# Nanobody replacements against acetyl-coenzyme A synthetase

The target is acetyl-coenzyme A synthetase from *Stegodyphus dumicola*.

Target sequence, possibly a single domain: MQHPAVHEVAVVGAPDPLRGAKVKAYVVLQDGWEATETLVRELQQHAKRLTAPYKYPREIEFVHTLPKTFSGKVKRDILRKHAENGEGSWE

Starting nanobody, numbered sequentially along the chain: EVQLVESGGGLVQAGESLRLSCAASGSLVGFSPMGWYRQPPGKQREGVAAITYYGRTKYAESVKGRFAISKANAKNTVYLQMNSLRPEDTAVYYCKVNGILEGYWGQGTQVTVSS

Backbone model:
Amino acid sequence: MQHPAVHEVAVVGAPDPLRGAKVKAYVVLQDGWEATETLVRELQQHAKRLTAPYKYPREIEFVHTLPKTFSGKVKRDILRKHAENGEGSWE
Amino acid sequence: EVQLVESGGGLVQAGESLRLSCAASGSLVGFSPMGWYRQPPGKQREGVAAITYYGRTKYAESVKGRFAISKANAKNTVYLQMNSLRPEDTAVYYCKVNGILEGYWGQGTQVTVSS
Repeated sequence: MQHPAVHEVAVVGAPDPLRGAKVKAYVVLQDGWEATETLVRELQQHAKRLTAPYKYPREIEFVHTLPKTFSGKVKRDILRKHAENGEGSWE
Repeated sequence: EVQLVESGGGLVQAGESLRLSCAASGSLVGFSPMGWYRQPPGKQREGVAAITYYGRTKYAESVKGRFAISKANAKNTVYLQMNSLRPEDTAVYYCKVNGILEGYWGQGTQVTVSS
């Protein structure tokens, strides 16, 4: 998914107690863009126009950077665990 | 730089209520999950309640039905309404932002419930 505001994005699936699963995007913004509620909605609508309605990210979290391997690949298991535990890990 | 400021703690009697607040500052922190943890005397820190930017909530079994978490996204402020307090709810309560690489903790606010 490309948008002028997006420098990097990683999309993961996570369990959702009510729906069974959800799509969450972790977004690093381009310089000069501000993280706002309006931008969240704009990014979701942009993704909705470009993909099947059930595949667009229902949740967006803005982050400063994405976790990466030495070779530069995004560590999606870290993101997936965060999305699954969303509210934090308890124990 | 992220800063979390808790308030609203105090001394109350069993059965009474308190409302905790946590104001968060920082450019991106308002879009991350936030929650409350507590550390009872002589025990390890434990989770209490959490909320996402999108309003999904989670509660520890020991507080379900008594505590309610809410968030004012425009203020980056999370609240914990604590009803029907018991002596075992006595603890230092900490606010936390749960980021993907690092979590941010507040300084804590004391809640003491006497019988």

Every structure and change in binding described here is a computational prediction, not an experimental observation.

## The CDR1 and CDR2 loops

Q: Trial 1 changes the nanobody's Ser32 to Asn and Arg56 to Lys. Ser32 hydrogen-bonds to target Glu61, while Arg56 forms salt bridges with target Glu59 and Glu87, close to target Lys22. How does the variant compare with the starting design, the incumbent?

A: It comes out behind in the prediction. No reliable binding pose emerges, so contacts cannot show which replacement is responsible.

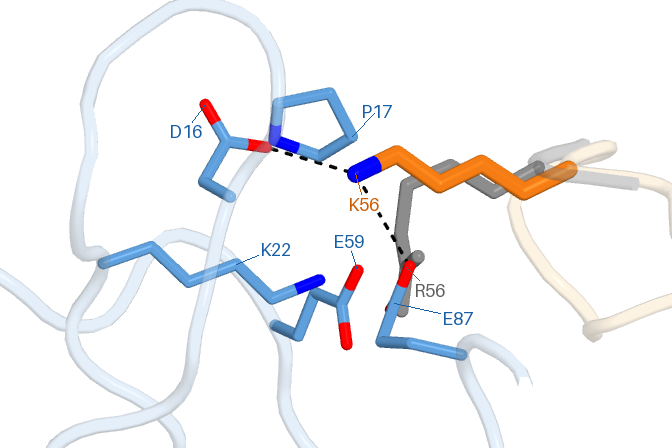
Arg56 to Lys, with the old side chain gray, the new one orange, and target residues including Lys22, Glu59 and Glu87 blue. Throughout, dashed lines are the polar contacts of just the one model drawn; the description keeps to bonds found in a majority of the models.

Q: Trial 2 changes Phe31 to His and Tyr59 to Phe. Phe31 rests against target Ala35, Thr36, Val40 and Phe62; Tyr59 grazes target Trp90. What follows?

A: The variant is expected to be a weaker binder, and its placement is uncertain. Polar histidine may suit this largely nonpolar patch poorly, though it is not tested alone.

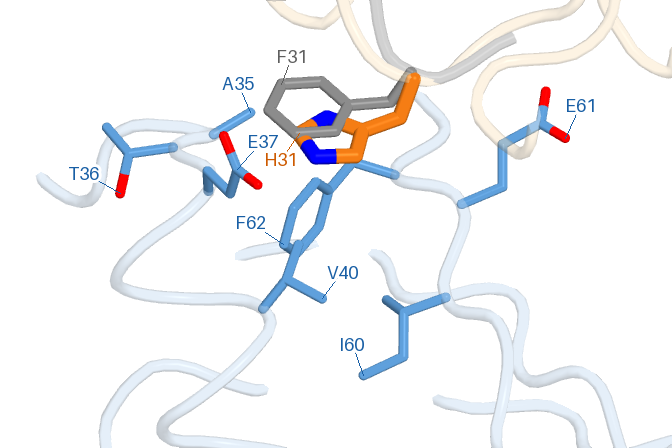
Phe31 to His beside target Ala35, Thr36, Val40 and Phe62.

Q: Trial 3 changes Phe31 to Ile on the same patch, and Tyr53 to Lys where tyrosine lies against target Glu37. How does the pair fare?

A: It is predicted to be strongly deleterious, with no dependable pose. Lysine could complement the glutamate, so losing the ring at position 31 is the likelier, though unproven, cause.

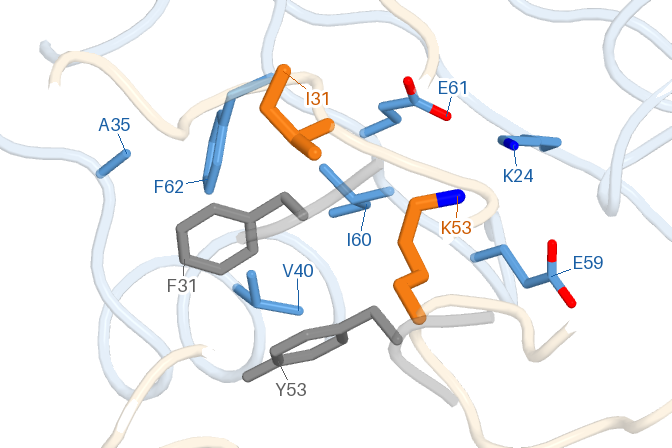
Phe31 to Ile and Tyr53 to Lys, overlaid on the incumbent's pose, with target Ala35, Val40, Glu59 and Phe62.

## The target's 82–90 segment and the CDR1 contacts

Q: Trial 4 changes Tyr59 to Phe, at the edge of target Trp90, and Asn98 to Ser. The backbone of Asn98 hydrogen-bonds to target His82. What is the effect?

A: The variant comes out ahead in the prediction and becomes the incumbent. Ser98 keeps the backbone bond, contacts target Gly86 and hydrogen-bonds to target Glu87. That glutamate also bonds to binder Tyr37, while leaving binder Ala50, Arg56 and Lys58. Phe59 remains marginal, so rearrangement around the smaller serine is a plausible explanation, although neither replacement is isolated.

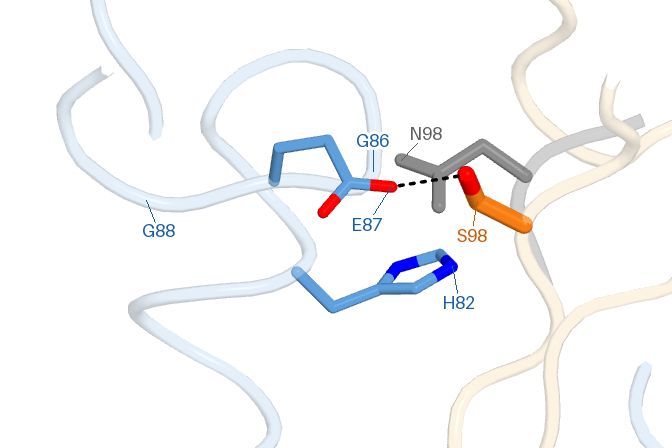
Asn98 to Ser with target His82, Gly86, Glu87 and Gly88.

Q: Trial 5 changes Ser32 to Arg. What happens when the serine bonded to target Glu61 gives way to a positive charge?

A: A much weaker binder is expected. The complex cannot be modelled with confidence; arginine may be too long for the space, despite its complementary charge.

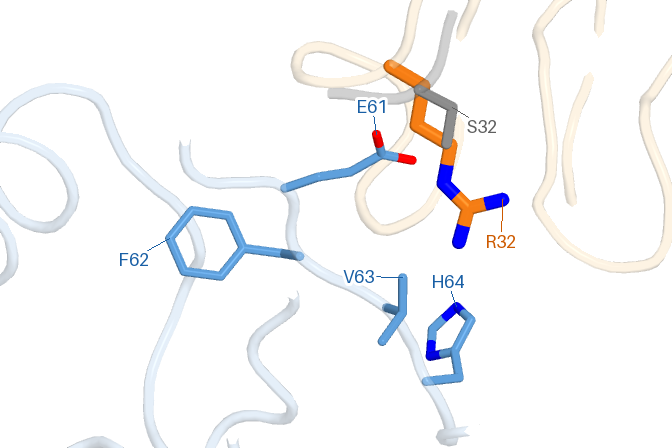
Ser32 to Arg near target Glu61, Phe62, Val63 and His64.

Q: Trial 6 changes Phe31 to Trp. How does the patch of target Ala35, Thr36, Val40 and Phe62 respond?

A: The replacement is predicted to be beneficial and joins the incumbent. Trp31 retains those contacts and reaches target Glu37, suggesting that a broader ring covers the patch better. Binder Ser27 and Tyr53 also gain hydrogen bonds to target His64 and Glu37, respectively.

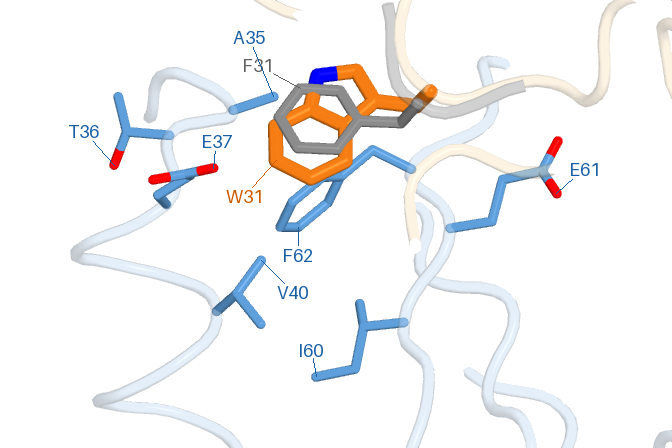
Phe31 to Trp among target Ala35, Thr36, Glu37, Val40 and Phe62.

## CDR3 and the surface around target Leu79

Q: Trial 7 changes Thr57 to Ser and Ile100 to Tyr. Thr57 skims target Asn85, while Ile100 sits among target Tyr26, Val63, Pro67, Leu79 and His82. Where does this variant land?

A: It comes out behind in the prediction. Tyr100 leaves target Tyr26 but reaches target Leu66 and Ile78 and hydrogen-bonds to target Thr65; Ser57 stays peripheral. Binder Trp31, Pro33 and Thr52 lose contacts, so accommodating the ring may shift the rest of the interface.

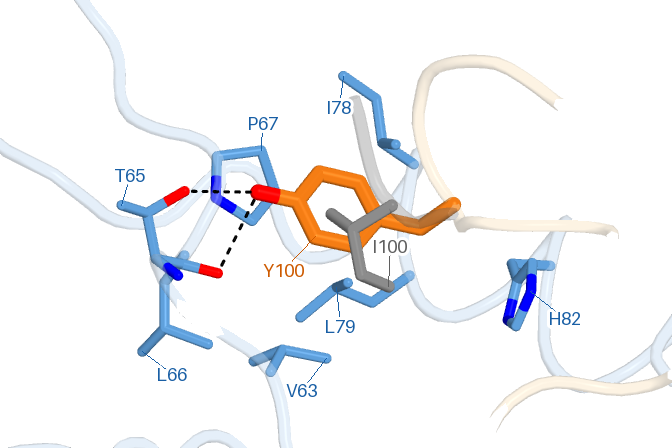
Ile100 to Tyr with target Thr65, Leu66, Ile78 and Leu79.

Q: Trial 8 changes only Ile100 to Leu, within that same cluster of target residues. Does the branching matter?

A: The replacement is predicted to be roughly neutral, and the incumbent stays. Leucine touches the same residues, so the site appears to accept either aliphatic shape.

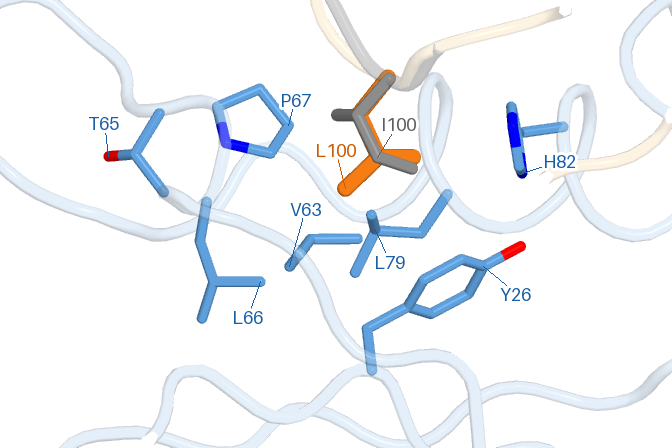
Ile100 to Leu among target Tyr26, Val63, Pro67, Leu79 and His82.

Q: Trial 9 combines Ile100 to Leu with Ser98 to Thr. Ser98 contacts target Gly86 and bonds through its backbone to target His82. What results?

A: This variant is expected to bind more weakly. Leu100 keeps its neighbours, but Thr98 loses the serine's contacts and merely brushes target Glu87 and Gly88. Since leucine alone is neutral, threonine's extra methyl group probably disturbs a close fit.

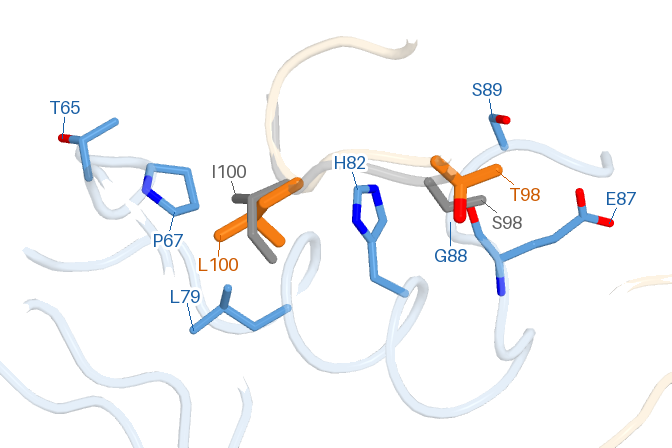
Ile100 to Leu and Ser98 to Thr with target Pro67, Leu79, His82, Glu87 and Gly88.

## Around the target's 59–67 stretch, Glu37 and Asn85

Q: Trial 10 changes Leu28 to Gly. The leucine lies along target Phe62, Val63 and His64. How does glycine compare?

A: It is predicted to be deleterious. Only a faint contact with target His64 survives, so lost nonpolar packing, perhaps with added loop flexibility, is the likely cost.

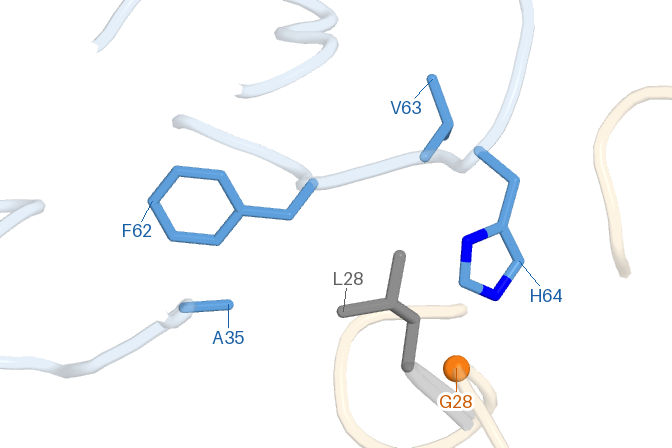
Leu28 to Gly beside target Phe62, Val63 and His64.

Q: Trial 11 changes Tyr53 to Arg and Leu101 to Met. Tyr53 touches and hydrogen-bonds to target Glu37; Leu101 rests on target Thr65 and Pro67. What is the outcome?

A: The variant is expected to be a stronger binder, and both replacements enter the incumbent. Arg53 forms a salt bridge with target Glu37, Met101 keeps leucine's partners, and binder Ile100 loses touch with target Tyr26. The charge pair may explain the gain, but methionine could also contribute.

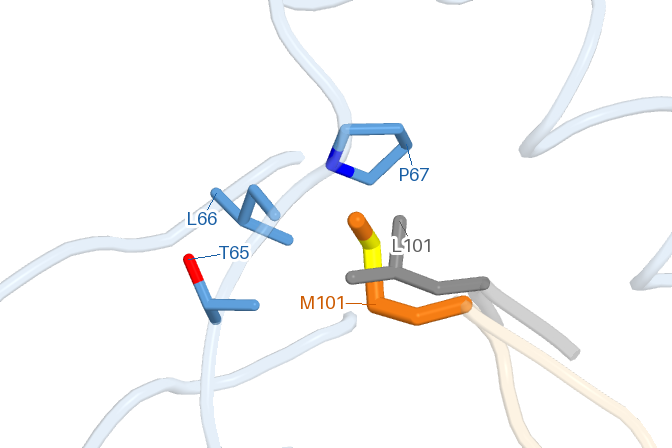
Leu101 to Met against target Thr65, Leu66 and Pro67.

Q: Trial 12 changes Pro33 to Asp and Phe59 to Leu. Pro33 nestles against target His82, Asn85 and Gly86, while Phe59 hardly reaches target Trp90. How does this pair do?

A: It comes out far behind in the prediction, without a trustworthy pose. Aspartate may be costly because it removes proline's rigidity and brings negative charge to an acidic surface, though an effect of Leu59 cannot be excluded.

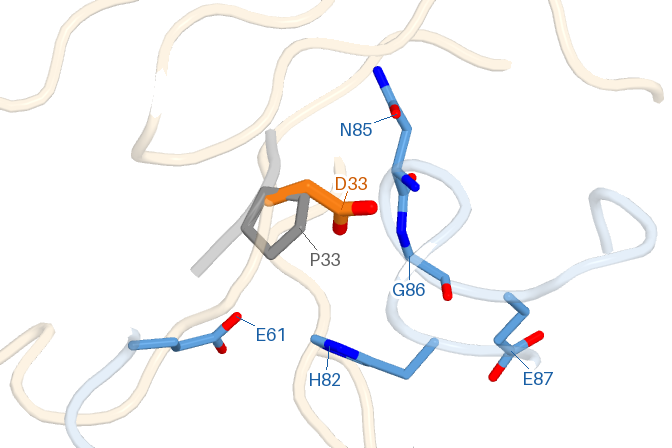
Pro33 to Asp, overlaid on the incumbent's pose, with target Glu61, His82, Asn85, Gly86 and Glu87.

Q: Trial 13 changes Ser27 to Phe. The serine hydrogen-bonds to target His64. What does a ring do here?

A: The prediction is strongly deleterious, and the binder's position becomes uncertain. Phenylalanine lacks a hydroxyl and may be too bulky, but there are no reliable contacts to confirm either explanation.

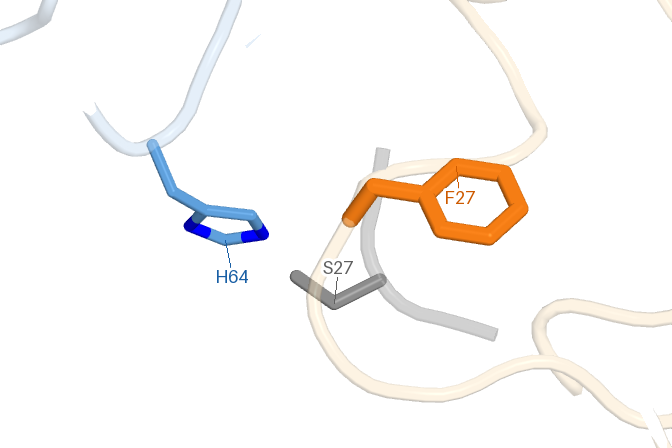
Ser27 to Phe next to target His64.

Q: Trial 14 changes Ser32 to Asn and Arg53 to Ser. The old residues bond to target Glu61 and Glu37, respectively. What happens?

A: The variant is expected to be a far weaker binder. Asn32 lies against target Glu61 and bonds to the backbone of target Phe62 instead, while Ser53 has no lasting partner. Binder Trp31 and Pro33 also lose contacts. Both the missing salt bridge and a displaced CDR1 may contribute.

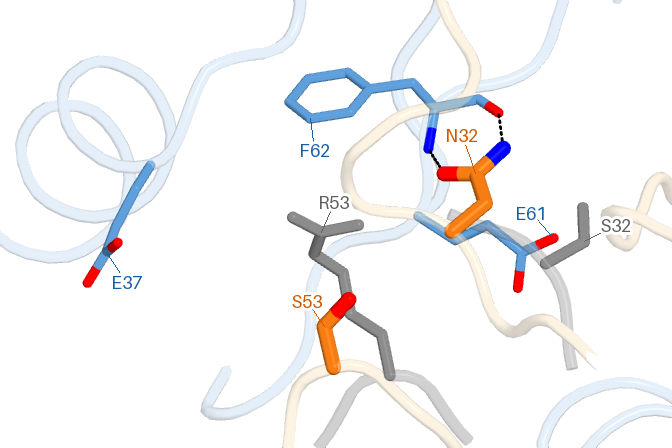
Ser32 to Asn and Arg53 to Ser with target Glu37, Glu61 and Phe62.

Q: Trial 15 changes Thr52 to Glu and Tyr54 to Lys. Thr52 touches target Asn85; Tyr54 covers target Glu59 and Ile60 and bonds to the latter's backbone. How do the charges fare?

A: Together they fall far behind in the prediction, leaving no credible pose. The acidic target may repel glutamate, and lysine may not reproduce the ring's packing; these effects cannot be separated.

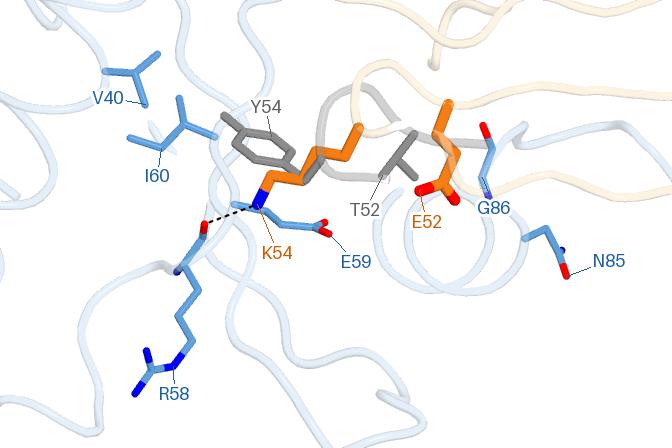
Thr52 to Glu and Tyr54 to Lys near target Glu59, Ile60 and Asn85.

Q: Trial 16 tries Ser32 to Arg on the present incumbent, where serine still bonds to target Glu61. What is the result in this setting?

A: It is again predicted to be strongly deleterious. Arg32 does form a salt bridge with target Glu61, but binder Ala50 and Ser98 lose their backbone bonds to target Asn85 and His82, and binder Met101 leaves target Thr65. Making room for arginine apparently costs more than the bridge returns.

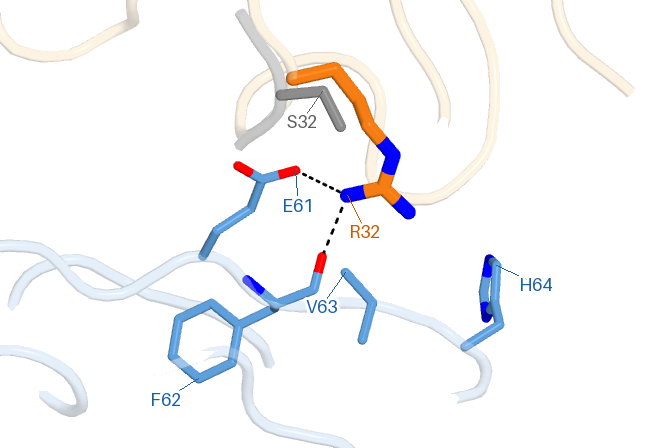
Ser32 to Arg alongside target Glu61, Phe62, Val63 and His64.

Q: Trial 17 changes Leu28 to Thr and Ile100 to Leu. Leu28 contacts target Phe62, Val63 and His64; Ile100 contacts target Val63, Pro67, Leu79 and His82. How does the variant compare?

A: Much weaker binding is expected, and no pose is well defined. Leu100 is neutral in an earlier incumbent, which points toward the shorter, more polar Thr28.

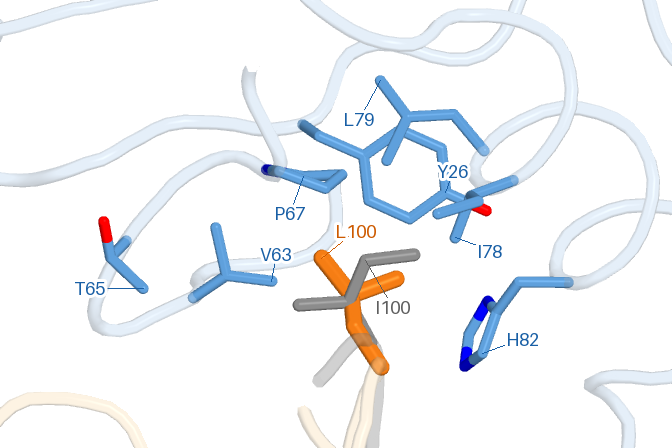
Ile100 to Leu with target Val63, Pro67, Leu79 and His82.

Q: Trial 18 changes Leu28 to Tyr, on target residues 62–64, and Arg56 to His. Arg56 pairs with target Glu59, bonds to target Ala83 and Asn85, touches target Pro15, and lies near target Lys22 and Lys24. What is the net effect?

A: The pair comes out behind in the prediction. Tyr28 keeps leucine's contacts and adds target Ala35, but His56 makes only a hydrogen bond to target Glu59. Losing arginine's network probably outweighs the added packing, although tyrosine is not tested alone.

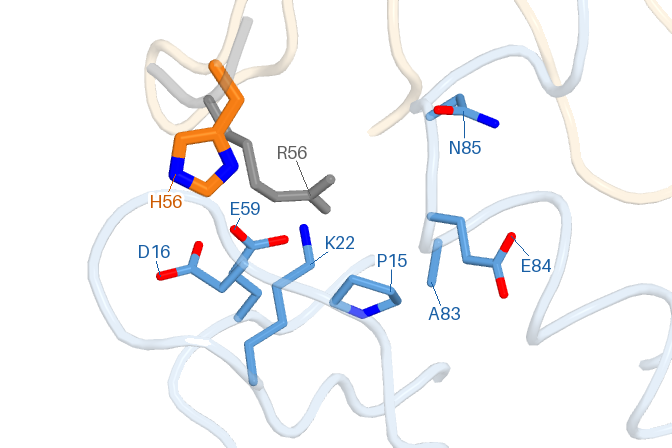
Arg56 to His among target Pro15, Lys22, Glu59, Ala83 and Asn85.

Q: Trial 19 changes Trp31 to Phe and Tyr54 to Gln. Trp31 spans target Ala35, Thr36, Glu37, Val40, Glu61 and Phe62, while Tyr54 lies over target Glu59 and Ile60. What follows?

A: The combination is predicted to be highly deleterious. Phe31 no longer reaches target Glu37 or Glu61. Gln54 keeps the bond to the backbone of target Ile60 but loses packing against that residue, and CDR2 sheds contacts with target Asn85. Reduced aromatic surface at both positions is a reasonable explanation.

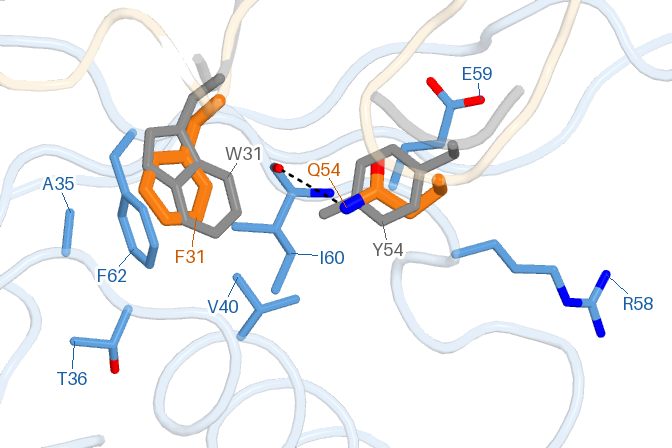
Trp31 to Phe and Tyr54 to Gln with target Ala35, Val40, Glu59, Ile60 and Phe62.

## The whole interface

The best design is the incumbent from trial 11, which comes out far ahead of the start in the prediction. It carries Phe31 to Trp, Tyr53 to Arg, Tyr59 to Phe, Asn98 to Ser and Leu101 to Met.

Final sequence: EVQLVESGGGLVQAGESLRLSCAASGSLVGWSPMGWYRQPPGKQREGVAAITRYGRTKFAESVKGRFAISKANAKNTVYLQMNSLRPEDTAVYYCKVSGIMEGYWGQGTQVTVSS

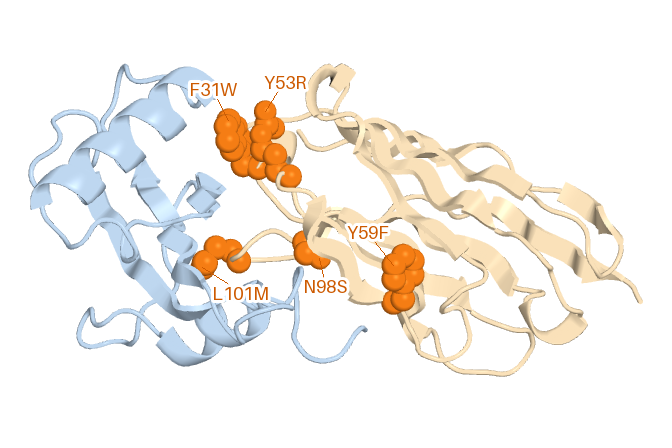
The final complex, with the target pale blue, the binder pale orange, and side chains that differ from the start as orange spheres.

In CDR1, the predictions favor a broad aromatic ring at binder position 31 against target Val40 and Phe62, and leucine at 28 along target residues 62–64. Small polar serines are preferred at 27 and 32, bonding to target His64 and Glu61.

On evidence from paired replacements, they also favor binder Pro33, Tyr54 over target Ile60, and arginines at 53 and 56 facing target Glu37 and Glu59. In CDR3 they prefer a small serine at 98 beside target His82 and Gly86, isoleucine or leucine at 100, and a nonpolar side chain such as methionine at 101.

The predictions disfavor bulk at binder positions 27, 32 and 98, smaller side chains at 28 and 31, and probably acidic residues at 33 and 52. In these models, a new salt bridge or hydrogen bond is no guarantee of stronger binding when it comes at the expense of contacts elsewhere.